# Nanobody variants against a putative transcriptional regulator

The target is a putative transcriptional regulator from Bacillales: MKKEKRWILIELRKNMSMSQKDVVTTLREDFGIKITDSYYGMIEQGVRNPSLKLALSIAKIFNSNPEEIFFKQKYNKTLCGREVI

The starting nanobody, numbered sequentially along its chain, is: EVQLVESGGGLVQPGGSLRLSCAASGFTFKLSWMSWVRQAPGKGLEWVATIGNNGLRIDYVDSVKGRFTISRDNAKKSLYLQMNSLRAEDTAVYYCAKINLGNGEIAYRGQGTLVTVSS

Co-folded model of the target and the binder:
Amino acid sequence: MKKEKRWILIELRKNMSMSQKDVVTTLREDFGIKITDSYYGMIEQGVRNPSLKLALSIAKIFNSNPEEIFFKQKYNKTLCGREVI
Amino acid sequence: EVQLVESGGGLVQPGGSLRLSCAASGFTFKLSWMSWVRQAPGKGLEWVATIGNNGLRIDYVDSVKGRFTISRDNAKKSLYLQMNSLRAEDTAVYYCAKINLGNGEIAYRGQGTLVTVSS
């Protein structure tokens, strides 16, 4: 199966000057969600799909909605990251 | 141990200015959303301003817009509130607060610094 990177997610994180570890830290400290840096990386690469709770939590970190992060990637491959900042 | 220590309060005349500071430790400051909240005599807590972790998302209560400026320095783990054109109604104890993004509530706040605006 072909997997597509979640480019909007990657660009949202980079635009906030956050590492993948920073996202994992925020999930733990503010949401009580414990995942590894590796697992978060797989979500960005499209290898893993987040649970609903995890997807909503990630969207809150980036002050965005799950549609922009997890669905809009198919419609925004050439312009990802421009909608958030 | 989480610590939030406010400073910079004092007595000032109407129309004057003060700059509040907050020194933070014991949590990941650069990843935290931070707020100033205040409590006027005989009243409950009032939200004043919020700033996002990278400083790009800023919002204010309407009564202070144009007069107060929230800012942060992540390298110094510090939060600031520049208060200009102060009014008697701004008299309150001002608290620095870390916001829990998961539930939108105050996770931690400091002991506060008193601002008195009086002739």

All structures and binding changes here are computed predictions, not measurements.

## CDR2 and the neighbouring loops

The binder's R57, in CDR2, hydrogen-bonds to target N63. Is R57L a replacement I'd regret ordering? Not really; predicted binding is unchanged, and the starting design remains the running best. Leucine rests against target N63 without the hydrogen bond, while binder L101 gains contact with target I61.

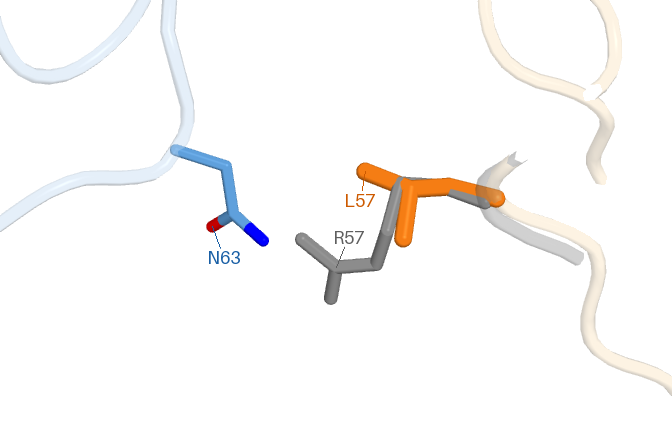
R57L beside target N63, with the old side chain in gray, the new one in orange and the target in blue. Throughout, dashed lines are the polar contacts of just the one model drawn; a bond that most other predictions lack is treated as absent in the text.

Binder T28 in CDR1 hydrogen-bonds to target E29, R57 bonds to target N63, and I99 in CDR3 grazes target D30. Would T28H/R57H/I99T bind better or worse than the running best? Neither; it is predicted to bind about the same. Both histidines keep the hydrogen bonds and add packing, against target T25 and N63 respectively. Binder T99 stays marginal, and N100 loses its packing against target D30.

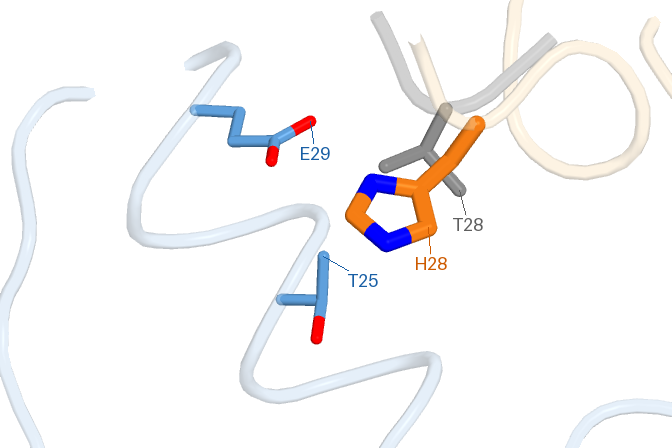
T28H with target T25 and E29.

Would R57S, which shortens the side chain bonded to target N63, tighten or loosen the grip? Neither, the prediction says. Serine makes no lasting contact, which suggests that this hydrogen bond contributes little.

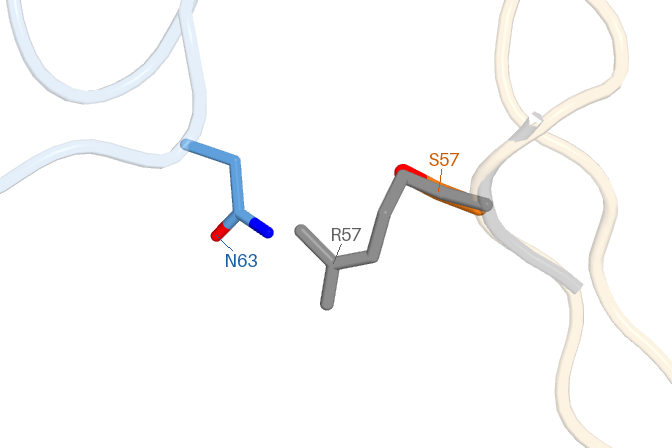
R57S with target N63.

Does R57Y, which swaps that same partner of target N63 for an aromatic ring, lose affinity? No, predicted affinity is preserved. Tyrosine also finds no stable contact, so the position appears tolerant of very different side chains. R57 stays.

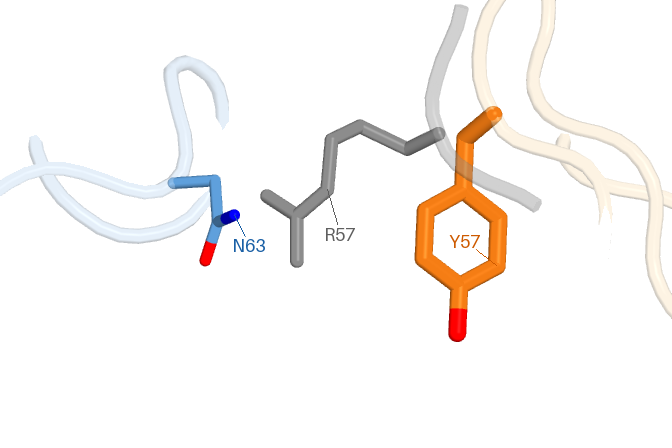
R57Y with target N63.

## Around the target's D30 and D22

Binder I99 only brushes target D30. Does I99V improve binding, or is it a liability? Neither; it is modelled as neutral. Valine touches just as lightly, so the missing carbon probably has little to do at the interface.

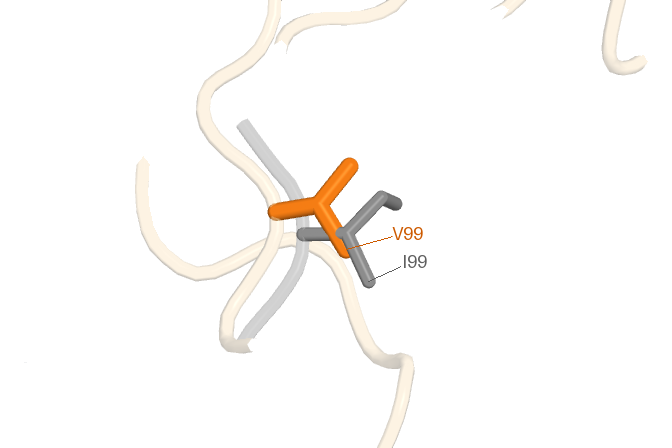
I99V, with no target residue near enough to be drawn.

In CDR3, L101 lies against target D30 and F31, and its backbone hydrogen-bonds to that aspartate. Is L101I better, worse or the same for binding? The same, by prediction. Isoleucine keeps these contacts, as seems reasonable for a similarly sized, nonpolar side chain.

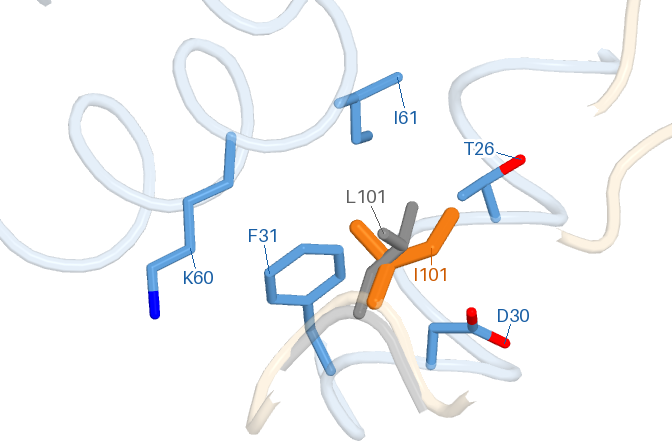
L101I with target T26, D30, F31, K60 and I61.

In CDR1, K30 forms a salt bridge with D22 on a target helix. Would I regret ordering K30R? No, it improves predicted binding and becomes the running best. Arginine keeps the same salt bridge. Its flat guanidinium group may meet the carboxylate with better hydrogen-bond geometry, though the contacts alone do not explain the gain.

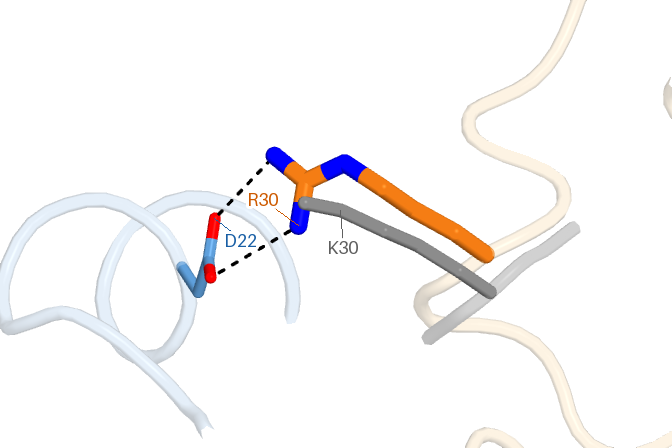
K30R with target D22.

With R30 in place, binder L101 still contacts target D30 and F31. Would L101I now bind better or worse than the running best? Again, about the same in the model. The packing and backbone bond persist, so the branching of this side chain seems unimportant. Leucine is retained.

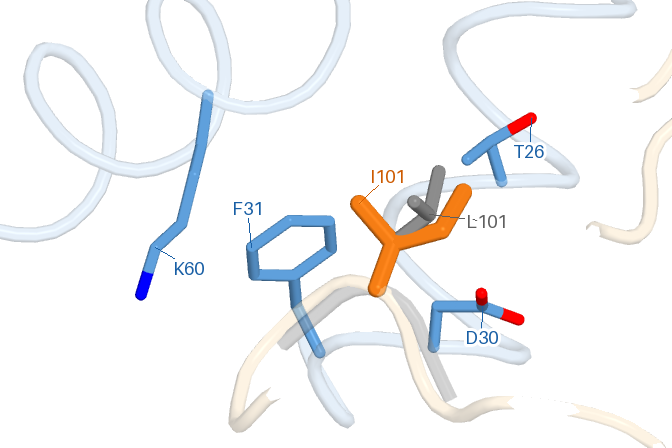
L101I with target T26, D30, F31 and K60.

## CDR3 near the target's F31 and K60

The backbone of binder G102 hydrogen-bonds to target K60 and to the backbone of target D30. Would G102Y tighten or loosen the grip? Likely neither, as computed. Tyrosine meets target F31 and keeps the K60 bond, but target D30 loses both the backbone bond and its packing with binder N100. Gains and losses may cancel.

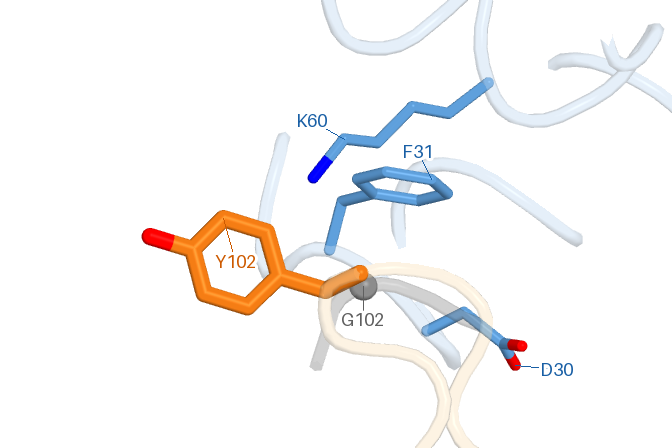
G102Y with target D30, F31 and K60.

Does G102A, at the same glycine bonded to target D30 and K60, lose affinity? No, it gains predicted affinity and is carried forward. Like tyrosine, alanine contacts target F31, keeps the K60 bond and gives up the D30 bond. Binder R57 and N100 lose packing against target N63 and D30, respectively. A methyl group may steady the loop and reach F31 without needing room for a ring.

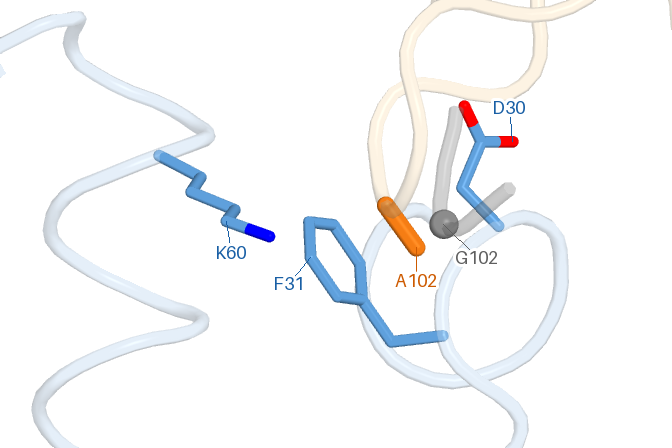
G102A with target D30, F31 and K60.

L101N makes the binder's leucine against target D30 and F31 polar. Does it improve binding, or is it a liability? Neither; it is predicted to be neutral and is not kept. Asparagine preserves the packing and backbone bond, so a nonpolar side chain seems optional here. In CDR2, N53 gains a hydrogen bond to the target backbone at M16, and N54 at N15 and M16.

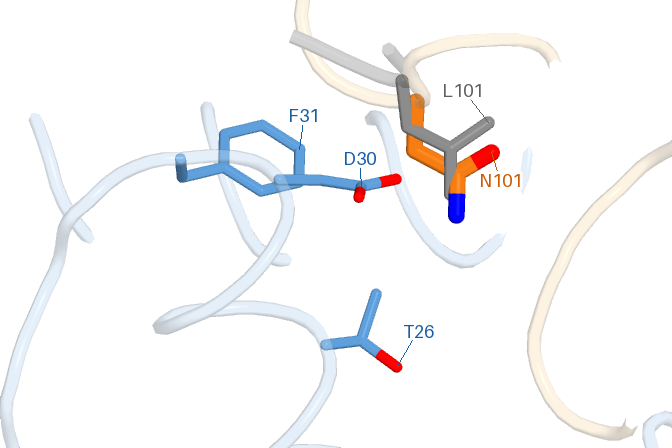
L101N with target T26, D30 and F31.

## CDR1 and CDR3 along the target's helices

Binder L31 sits against target D22 and T25, A102 touches target F31 and bonds to K60, and binder N103 has no stable partner. Is L31I/A102G/N103T better, worse or the same as the running best? The same in predicted binding, so it is set aside. Isoleucine keeps leucine's contacts, glycine loses target F31, and threonine stays unengaged. Binder N53 and N54 gain bonds to the target backbone while T28 loses its bonds to target E29. These shifts may offset one another, hiding any cost of removing the alanine.

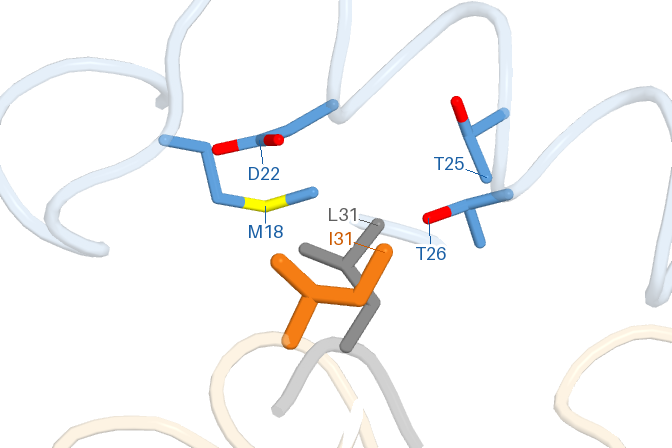
L31I with target M18, D22, T25 and T26.

Binder R30 holds the salt bridge to target D22. Is R30F something I'd regret ordering? Probably; predicted binding gets worse, and arginine stays. The ring lies against target D22, and binder T28 gains contact with target T25, but neither seems to make up for the lost charge pair.

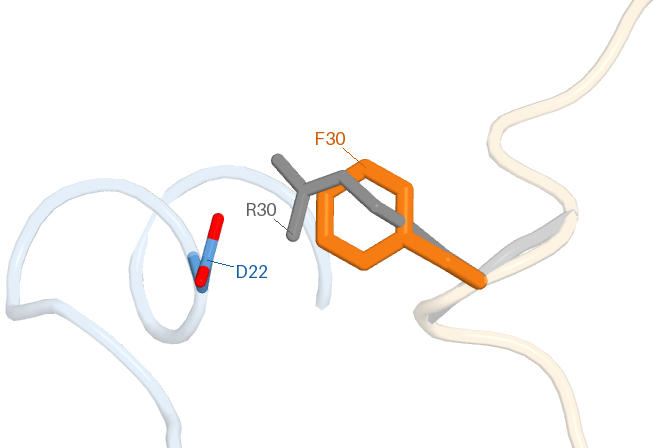
R30F with target D22.

In the running best, N100 of CDR3 hardly reaches target D30. Would N100L bind better or worse? Better, according to the prediction, and it becomes the running best. Leucine settles against target D30, plausibly covering more surface without the cost of stripping water from an amide.

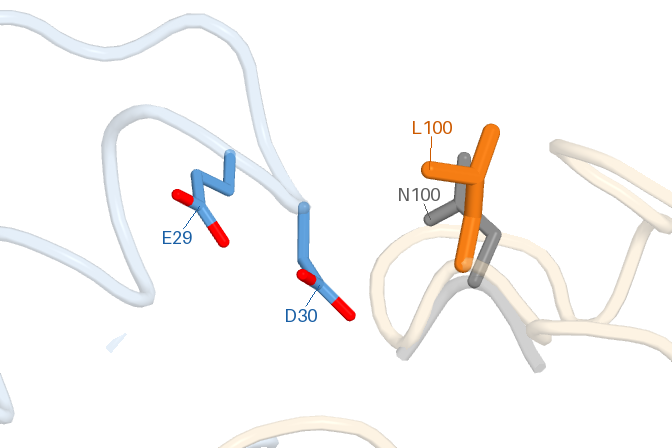
N100L with target E29 and D30.

Binder L101 contacts target D30 and F31, A102 contacts target F31 and K60, and N103 remains free. Would L101Y/A102R/N103Y tighten or loosen the grip? It is predicted to tighten it, and all three replacements are carried forward. The nanobody shifts on the target: Y101 lies against target F31 and K60, while R102 and Y103 meet target N63. The backbone bonds from positions 101 and 102 are gone, but binder L31 now reaches target M18, W33 touches target M16, and N53 bonds to the M16 backbone. The broader footprint may explain the gain, which cannot be assigned to any single replacement.

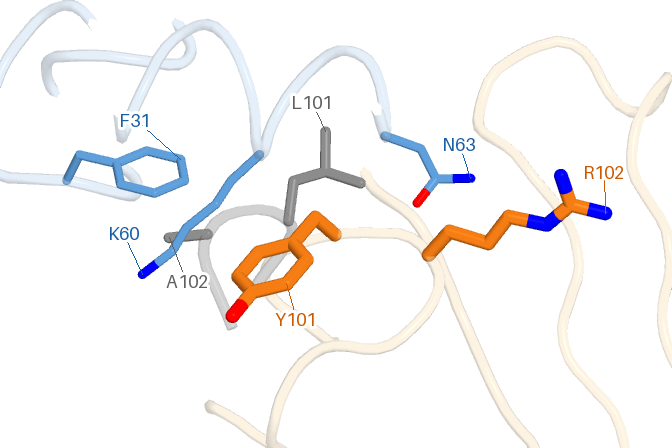
L101Y and A102R with target F31, K60 and N63, the old binder laid onto the new pose.

## The target's surface from N15 to T25

Binder L31 now nestles against target M18, D22 and T25. Does L31Y lose affinity? Yes, predicted affinity falls sharply, and leucine stays. The variant cannot be placed reliably on the target, so its contacts are unknown. Tyrosine may be too bulky for the space.

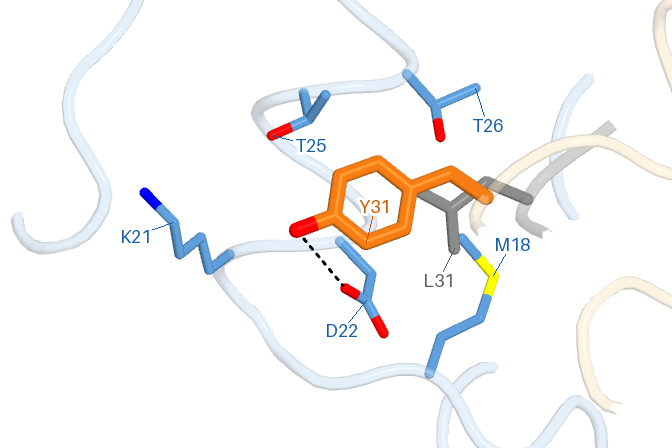
L31Y with target M18, K21, D22, T25 and T26.

Does L31H, at the same leucine against target M18, D22 and T25, improve binding, or is it a liability? It is a severe liability in the prediction and is dropped. Again no dependable arrangement emerges. A flat, polar ring is probably a poor substitute for an aliphatic side chain beside methionine.

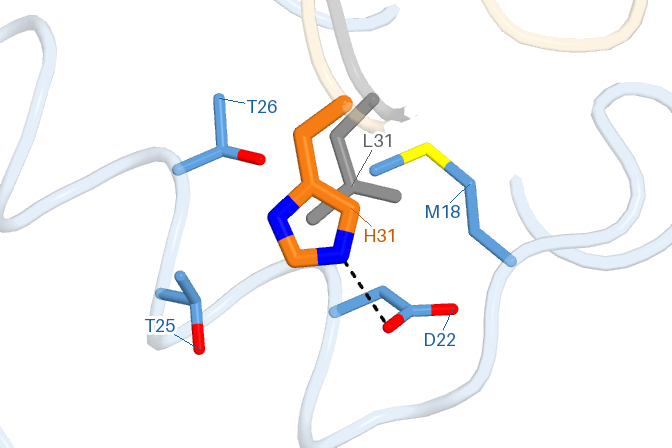
L31H with target M18, D22, T25 and T26.

While L31 occupies that patch, binder N54 hydrogen-bonds to target S17 and the backbone of N15 and M16, and binder Y103 touches target N63. Is L31A/N54G/Y103F better, worse or the same as the running best? Far worse in predicted binding, so it is not kept. The model gives no trustworthy complex. Shrinking the leucine and removing the asparagine's amide could each be costly, but this step does not separate the three replacements.

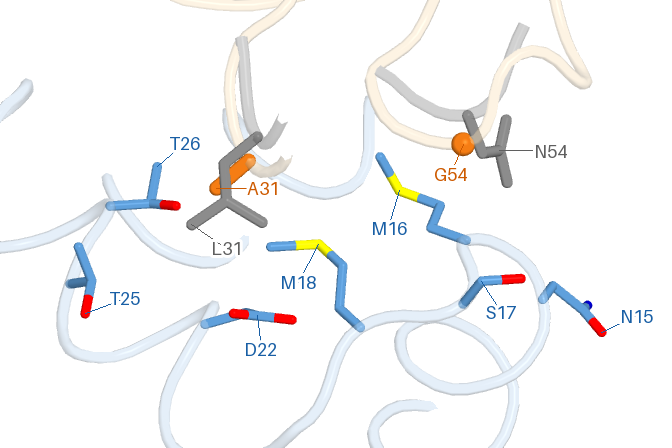
L31A and N54G with target N15, M16, S17, M18, D22, T25 and T26.

Binder L31 touches target M18, D22 and T25, N53 bonds to the backbone of target M16, and R102 meets target N63. Would I regret ordering L31I/N53V/R102P? Probably; predicted binding gets far worse. Isoleucine misses target M18, valine touches target M16 without the hydrogen bond, and proline rests on target I61 and N63. Binder L56 gains contact with target M16, but N54 loses its bonds to target N15 and S17. Lost CDR2 hydrogen bonds are a plausible cause, although the isoleucine or a proline constraint on CDR3 could also contribute.

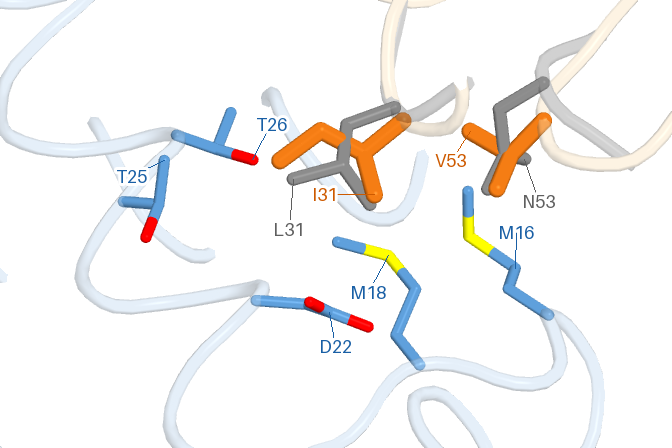
L31I and N53V with target M16, M18, D22, T25 and T26.

## The whole interface

The best design overall carries K30R/N100L/L101Y/G102R/N103Y. Its interface is modelled with confidence, and it is predicted to bind far better than the start.

Its sequence is: EVQLVESGGGLVQPGGSLRLSCAASGFTFRLSWMSWVRQAPGKGLEWVATIGNNGLRIDYVDSVKGRFTISRDNAKKSLYLQMNSLRAEDTAVYYCAKILYRYGEIAYRGQGTLVTVSS

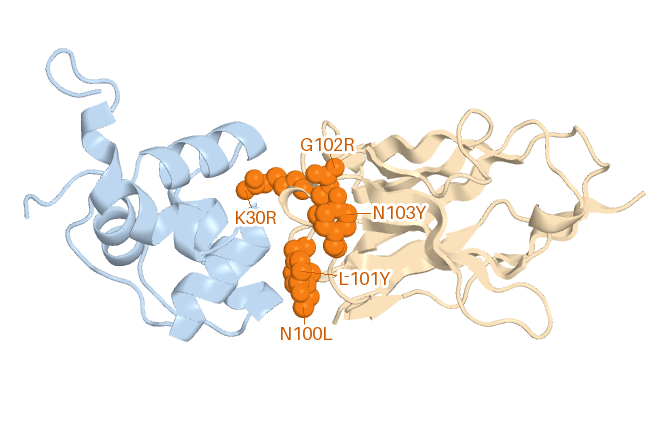
The final complex, with the target in pale blue, the binder in pale orange and side chains that differ from the start as orange spheres.

What does this target want from a binder? In CDR1, the predictions favor a positive charge at position 30 facing target D22, with arginine ahead of lysine, and leucine at 31 against target M18, D22 and T25. In CDR3, they favor leucine at 100 against target D30, and Y101, R102 and Y103 as a group across target F31, K60 and N63.

The modelled interface also uses the amides of binder N53 and N54 to hydrogen-bond along target N15 to S17. Binder T28 bonds to target E29, W33 covers target M16, and K98 forms a salt bridge with target D30, though none of these five binder residues is tested alone. Positions 57 and 99 appear tolerant in the starting design.

The predictions argue against trading the charge at binder position 30 for phenylalanine, or placing tyrosine or histidine at 31. They also disfavor the combinations that alter L31 while removing a CDR2 amide at 53 or 54.